# Side-chain swaps in a nanobody against a bacterial response regulatory domain

The target is a bacterial response regulatory domain-containing protein.

Target sequence: MRILVVDDSEPVREMLRMVLRSLGHEVVAAAGTGEEALAAYAQAHPDLVTLDISLPDISGVEVLRRLRALDPKARVIVITGNNSAVLAEQVRSLGALHLIEKPCGPAELMKALALVEGEPPA

Starting nanobody, numbered sequentially along the chain: QVQLVESGGGLVQAGGSLRLSCTASGYTFSIKLMAWYRQAPGKERELVAAISSLGTIYYADSVKGRFTISRDNTKNTVSLQMDSLKPEDTAVYYCNAQRLDRATLIVYEFWGQGTQVTVSS

The two are predicted to dock like this:
Amino acid sequence: MRILVVDDSEPVREMLRMVLRSLGHEVVAAAGTGEEALAAYAQAHPDLVTLDISLPDISGVEVLRRLRALDPKARVIVITGNNSAVLAEQVRSLGALHLIEKPCGPAELMKALALVEGEPPA
Amino acid sequence: QVQLVESGGGLVQAGGSLRLSCTASGYTFSIKLMAWYRQAPGKERELVAAISSLGTIYYADSVKGRFTISRDNTKNTVSLQMDSLKPEDTAVYYCNAQRLDRATLIVYEFWGQGTQVTVSS
């Protein structure tokens, strides 16, 4: 898959790039802010977005809302360090494919991607 | 609603080989992930290898180059070819399957009963 990685930490973006490439995916762009993510989505046309909730400019929940409004076929996996029932319901209602917790290594990423493979957009 | 049945475990000398097999039955529609875990006495269960329905594969570092996972979606079967076995590979090996409920985002996980693999030095 062609993947857009969104995380505010450069070391985390680099680790995600390396892990996703090792799983046979292509990281077509990486974004450190919500505004960068929206711009990169429009330019790169990714198959999937991995989206951190904690971003310096706008919440990842708001990024998800804008991506789904921009493209009803947007496929997004949310990654969060603070999973709550409230957050899980928010991202589900906005059409996220999956929600996973930080920290996530190669095994957790492989399993999460496997669970959404071939799934049509919401 | 899904049953997993493992086979192929046993006793083997170090350097030997075994092939594990696991067949899923029941409501197998939407199973996306099949995997092998293992648990040695006194240790936590650990992921050994996983394979997606589209053929994406993960191996734990400890088994890379020695173990090969494969999947037959028509038969709902996952296999683990274990070569160059070491005493530290001794464990109960569990078949695992997962699907995601898109309506709730709940991951449903299914386990086999396990099969013993014993590698003697």

All structures and outcomes described here are computed predictions, and binding has not been measured.

## Tyr58Leu

Once Tyr58Leu is introduced, the binder is predicted to hold the target more loosely than the starting design, which remains the incumbent (the best design so far). In CDR2, Tyr58 rests against the target's helical Pro106, Ala107 and Met110. Leucine loses Pro106, suggesting that a ring covers this nonpolar patch better.

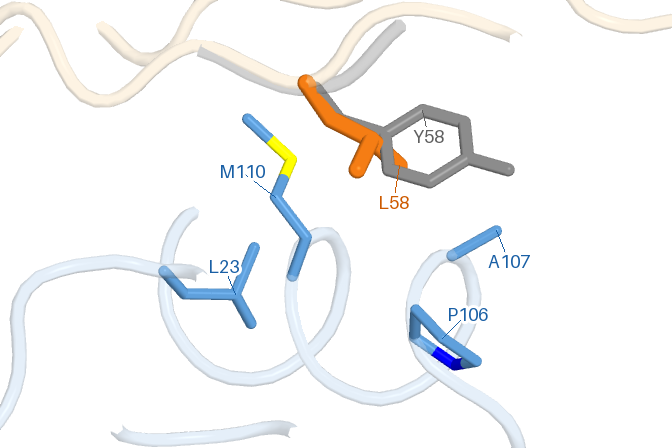
Tyr58Leu, with the old side chain in gray, the new in orange, and target Leu23, Pro106, Ala107 and Met110 in blue. Throughout, dashed lines are the polar contacts of just the one model drawn; the text counts only contacts that most of the models share.

## Ser30Arg/Thr56Met/Tyr58Asn/Arg99Glu

Predicted affinity for Ser30Arg/Thr56Met/Tyr58Asn/Arg99Glu falls far below the incumbent's. The swaps remove the binder's Tyr58 ring and its Thr56 hydroxyl, which hydrogen-bonds to target Glu117. The variant cannot be placed reliably on the target, so its contacts are unknown, and no single swap can be blamed.

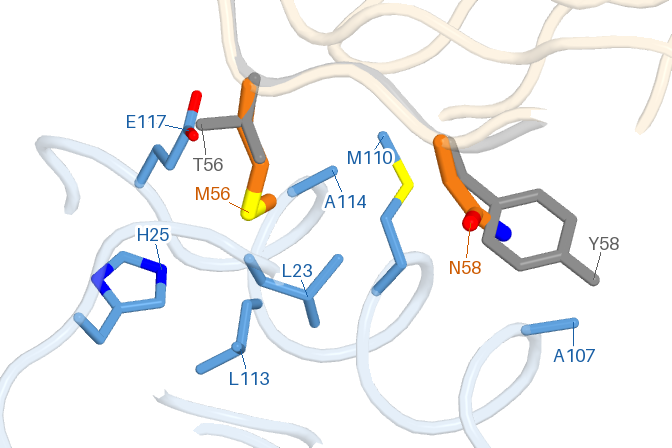
Thr56Met and Tyr58Asn near target Leu23, His25, Ala107, Met110 and Glu117.

## Ser52Lys

According to the prediction, Ser52Lys binds far worse than the incumbent. Ser52 of CDR2 sits against target Ala114 and hydrogen-bonds to Glu117. Although lysine could in principle pair with that glutamate, no dependable binding geometry emerges, perhaps because the site has room only for a small side chain.

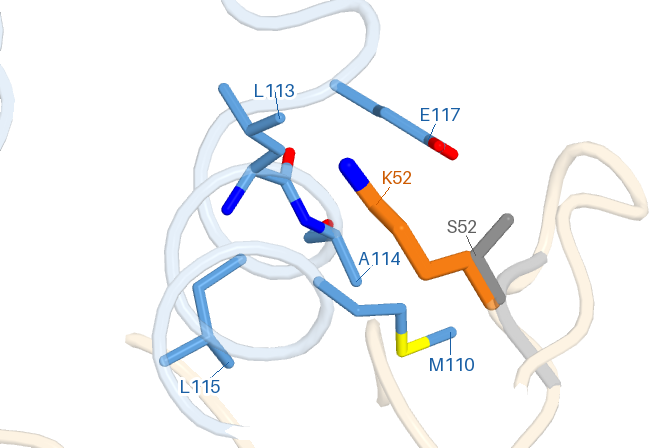
Ser52Lys, laid onto the earlier design's pose, beside target Met110, Ala114 and Glu117.

## Ser53Arg

Ser53Arg brings a computed gain in complex formation and becomes the incumbent. This CDR2 position only grazes target Glu117 before and after, and binder Thr56 loses its hydrogen bond to that residue. The contacts do not explain the gain, though longer-range attraction between arginine and glutamate may contribute.

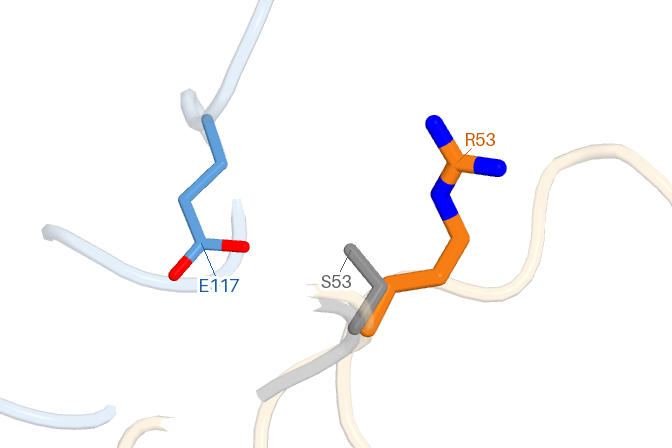
Ser53Arg beside target Glu117.

## Leu33Glu/Thr56Val/Ile57His/Leu100Lys

Leu33Glu/Thr56Val/Ile57His/Leu100Lys marks a large regression from the incumbent in modelled binding. In CDR1, Leu33 lies against target Met110, Lys111 and Ala114, and glutamate gives up Met110. In CDR2, Val56 only brushes that methionine where threonine packs against it, and position 57 stays peripheral.

In CDR3, Lys100 keeps leucine's contact with target His98 and adds Leu115, a hydrogen bond to the Leu97 backbone and a salt bridge to Glu119. Poorer nonpolar cover of target Met110 may outweigh these additions, but the swaps are not tested separately.

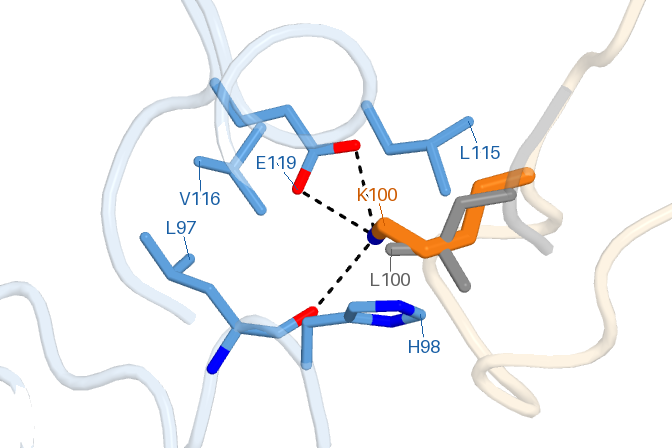
Leu100Lys among target Leu97, His98, Leu115, Val116 and Glu119.

## Lys32Ala

Lys32Ala is expected to render the binder less potent than the incumbent. Lys32 of CDR1 contacts target Leu115, forms a salt bridge with Glu119 and hydrogen-bonds to the Glu117 backbone. Alanine retains only Leu115, and binder Leu54, Arg102 and Leu105 also lose contacts. The long, positive side chain appears to secure the binder against the target's acidic tail.

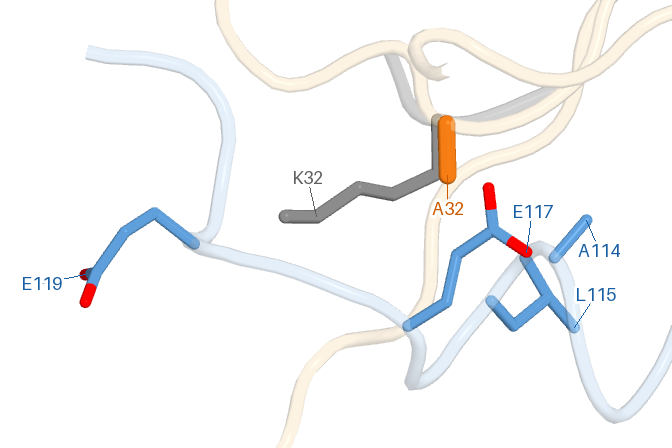
Lys32Ala with target Ala114, Leu115, Glu117 and Glu119.

## Thr56Ile/Ile57Phe/Tyr58His/Leu105Trp

With Thr56Ile/Ile57Phe/Tyr58His/Leu105Trp in place, the binder is predicted to bind about as before, and the incumbent stays. In CDR3, Leu105 meets target Arg92 and His98, whereas tryptophan also reaches Ala88, Val91, Ala96, Leu97 and Leu99 and hydrogen-bonds to the Leu97 backbone.

In CDR2, Ile56 exchanges target Met110 for Leu23 and His25, Phe57 remains marginal, and His58 preserves the tyrosine's contacts. Binder Arg53 gains a backbone hydrogen bond to target Glu117. The added contacts bring no net benefit, possibly because gains and costs cancel.

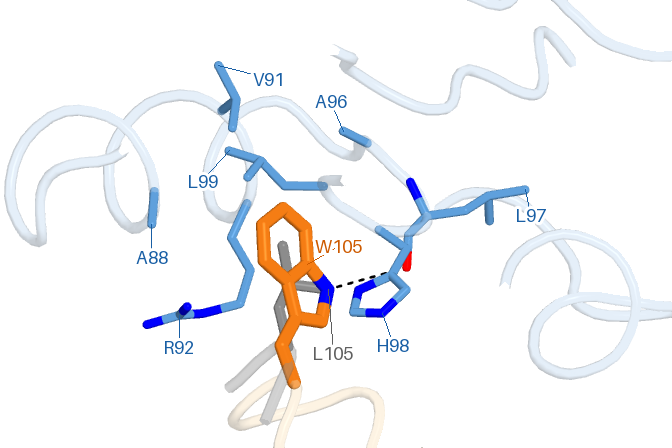
Leu105Trp among target Ala88, Val91, Arg92 and Ala96 through Leu99.

## Leu105Tyr

Computed affinity improves with Leu105Tyr, which joins Ser53Arg in the incumbent. Tyrosine keeps leucine's contacts with target Arg92 and His98, adds Val91 and Leu99, and hydrogen-bonds to the backbones of Arg92 and Ala96. A ring tipped with a hydroxyl seems well suited to this junction of helix and strand, which offers both packing surface and polar backbone groups. The gain comes despite a lost hydrogen bond between binder Tyr37 and target Lys111.

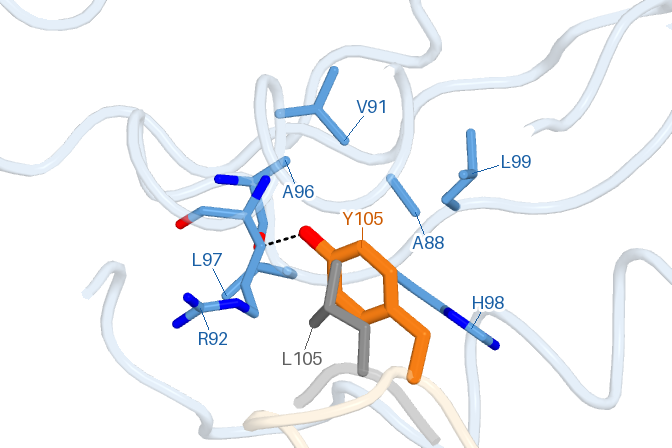
Leu105Tyr among target Val91, Arg92, Ala96, His98 and Leu99.

## Leu33Tyr/Leu100Thr/Arg102Phe/Tyr105Arg

The prediction has Leu33Tyr/Leu100Thr/Arg102Phe/Tyr105Arg binding far worse than the incumbent. Binder Tyr33 keeps leucine's partners, while Thr100 trades target His98 for a hydrogen bond to Glu119. Further along CDR3, Phe102 merely rests on target Pro120, losing arginine's hydrogen bond to that backbone and its salt bridge to Glu119.

Binder Arg105 forms its own bridge to target Glu119 but, of the tyrosine's interactions, keeps only packing against Arg92. Binder Lys32 and Ala103 lose contacts too. The damage may be shared among the swaps, and the new polar bonds apparently cannot offset it.

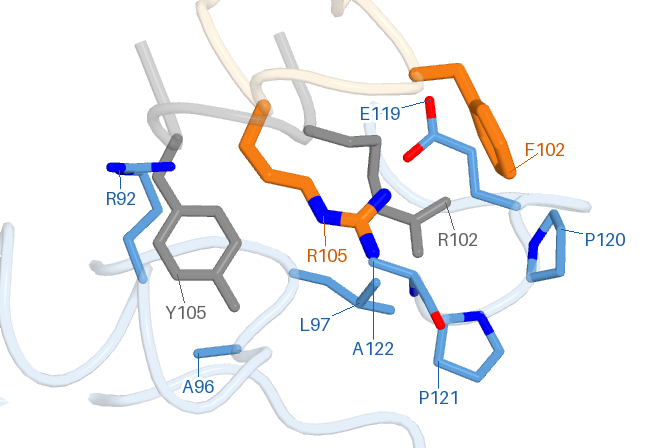
Tyr105Arg and Arg102Phe, with the old binder laid onto the new pose, near target Arg92, Ala96, Glu119 and Pro120.

## Ser30Arg

Ser30Arg makes essentially no difference to modelled complex formation and is set aside. Neither side chain at this CDR1 position makes lasting contact with the target, which probably explains the indifference.

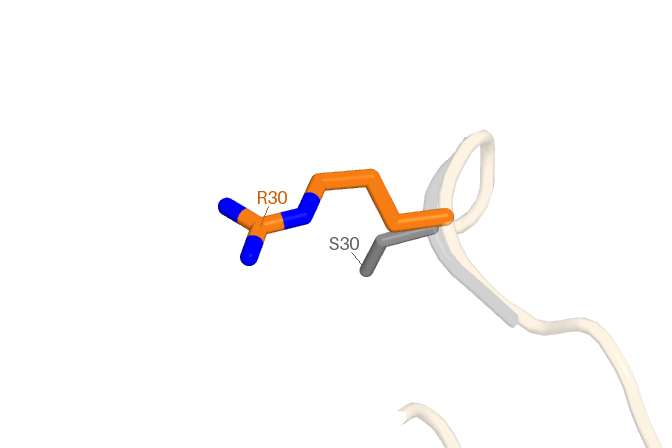
Ser30Arg, with no target residue close enough to be drawn.

## Ala103Ser

Ala103Ser registers no appreciable change in predicted binding, so the incumbent stands. This CDR3 residue hydrogen-bonds to target Arg92 through its own backbone, which serine supplies just as alanine does.

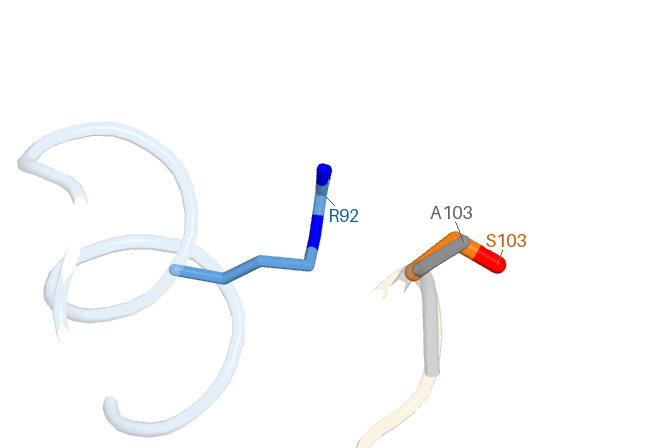
Ala103Ser beside target Arg92.

## Ser30Arg/Thr56Met/Arg99Trp/Ala103Ser

Ser30Arg/Thr56Met/Arg99Trp/Ala103Ser is expected to make the binder more potent, and all four swaps enter the incumbent. Where binder Thr56 meets only target Met110, the longer, flexible methionine also reaches Leu23, His25, Leu113 and Ala114. Binder Trp99 skims target Leu115 as arginine does, Arg30 stays unengaged, and Ser103 keeps its backbone bond.

Since Ser30Arg and Ala103Ser are each neutral alone, filling the largely nonpolar patch with Met56 is the likeliest explanation. Its effect is not isolated from that of Arg99Trp, however.

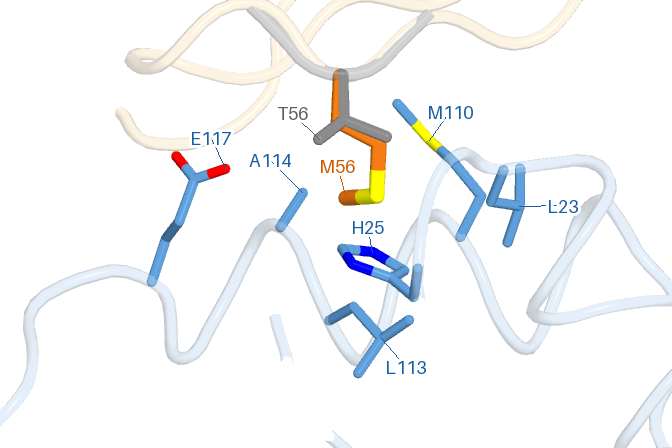
Thr56Met among target Leu23, His25, Met110, Leu113 and Ala114.

## Leu54His

Once Leu54His is made, the binder is predicted to hold the target much as before, and leucine is retained. Either residue at this CDR2 position leans on target Glu117 and hydrogen-bonds to it through the binder's backbone, so the side chain seems to matter little.

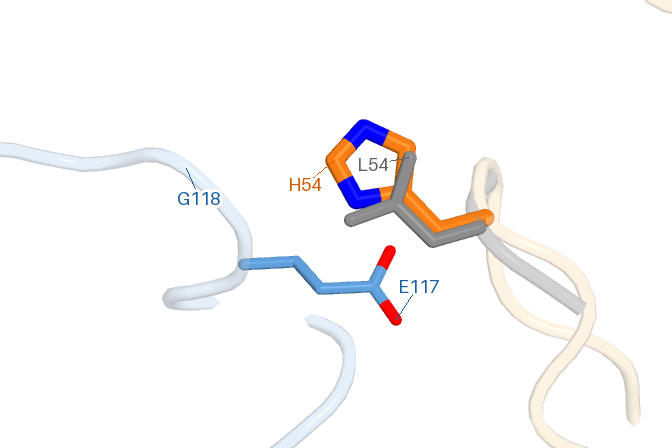
Leu54His beside target Glu117 and Gly118.

## Ser52Thr/Tyr58Leu/Arg102Leu/Tyr105Thr

Modelled affinity for Ser52Thr/Tyr58Leu/Arg102Leu/Tyr105Thr declines steeply from the incumbent's. The replaced residues engage, respectively, the target's Ala114 and Glu117, the patch around Pro106, the tail at Glu119 and Pro120, and the site around Arg92. No trustworthy complex emerges, so the new contacts are unknown. Tyr58Leu is unfavorable alone in the starting design, but its share here is uncertain.

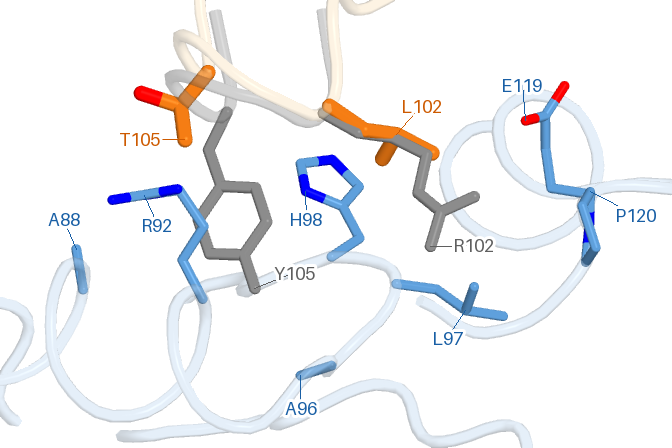
Tyr105Thr and Arg102Leu, laid onto the earlier design's pose, near target Arg92, His98, Glu119 and Pro120.

## Gln98Asp

By the prediction, Gln98Asp binds worse than the incumbent and is dropped. Both residues at this CDR3 position make only glancing contact with target Lys111 and Leu115, leaving the decline unexplained. One possibility is the cost of partly burying a charge without a close partner.

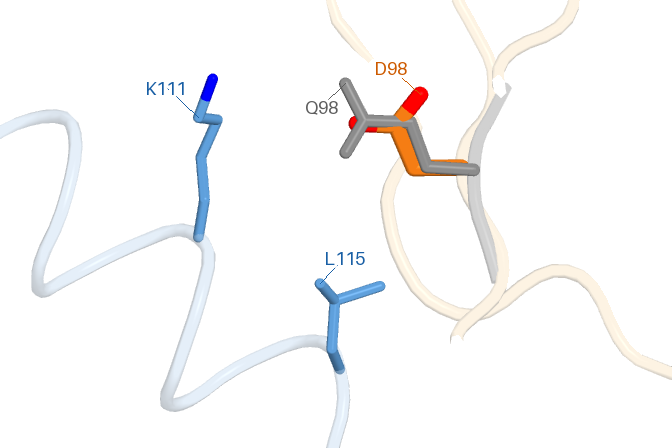
Gln98Asp near target Lys111 and Leu115.

## Ser30Arg/Ser53Arg/Thr56Met/Arg99Trp/Ala103Ser/Leu105Tyr

The best design overall carries these six swaps and is predicted to bind far better than the starting nanobody, through a confidently modelled interface.

Final sequence: QVQLVESGGGLVQAGGSLRLSCTASGYTFRIKLMAWYRQAPGKERELVAAISRLGMIYYADSVKGRFTISRDNTKNTVSLQMDSLKPEDTAVYYCNAQWLDRSTYIVYEFWGQGTQVTVSS

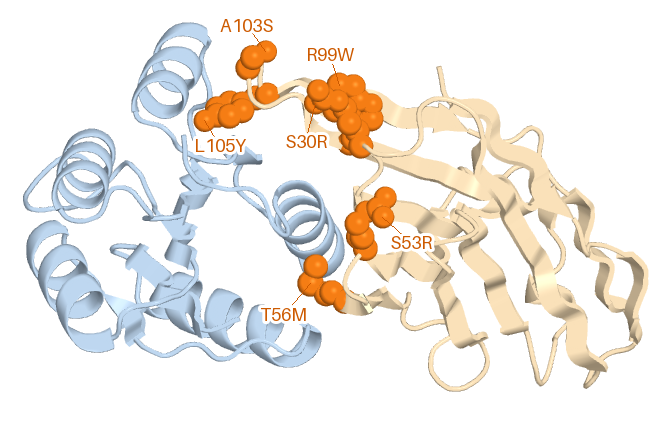
The final complex, with the target in pale blue, the binder in pale orange, and side chains that differ from the start as orange spheres.

The predictions favor nonpolar cover along the target helix from Pro106 to Leu115. Binder Leu33, Ala50, Leu100 and Val107 supply it, together with a ring at position 58 and, probably, a long hydrophobic side chain such as methionine at 56. Against the target's acidic Glu117 and Glu119, they favor a small hydrogen-bonding Ser52, salt bridges from Lys32 and Arg102, and Arg53 nearby. At binder position 105 they favor tyrosine, which both packs between the target's Arg92 helix and His98 strand and bonds to the backbone there.

The predictions disfavor shortening binder Lys32 to alanine, or placing lysine at 52, leucine at 58 or aspartate at 98. Less certainly, because the evidence comes from combined swaps, they also disfavor a negative charge at 33 and the joint loss of Arg102 and Tyr105.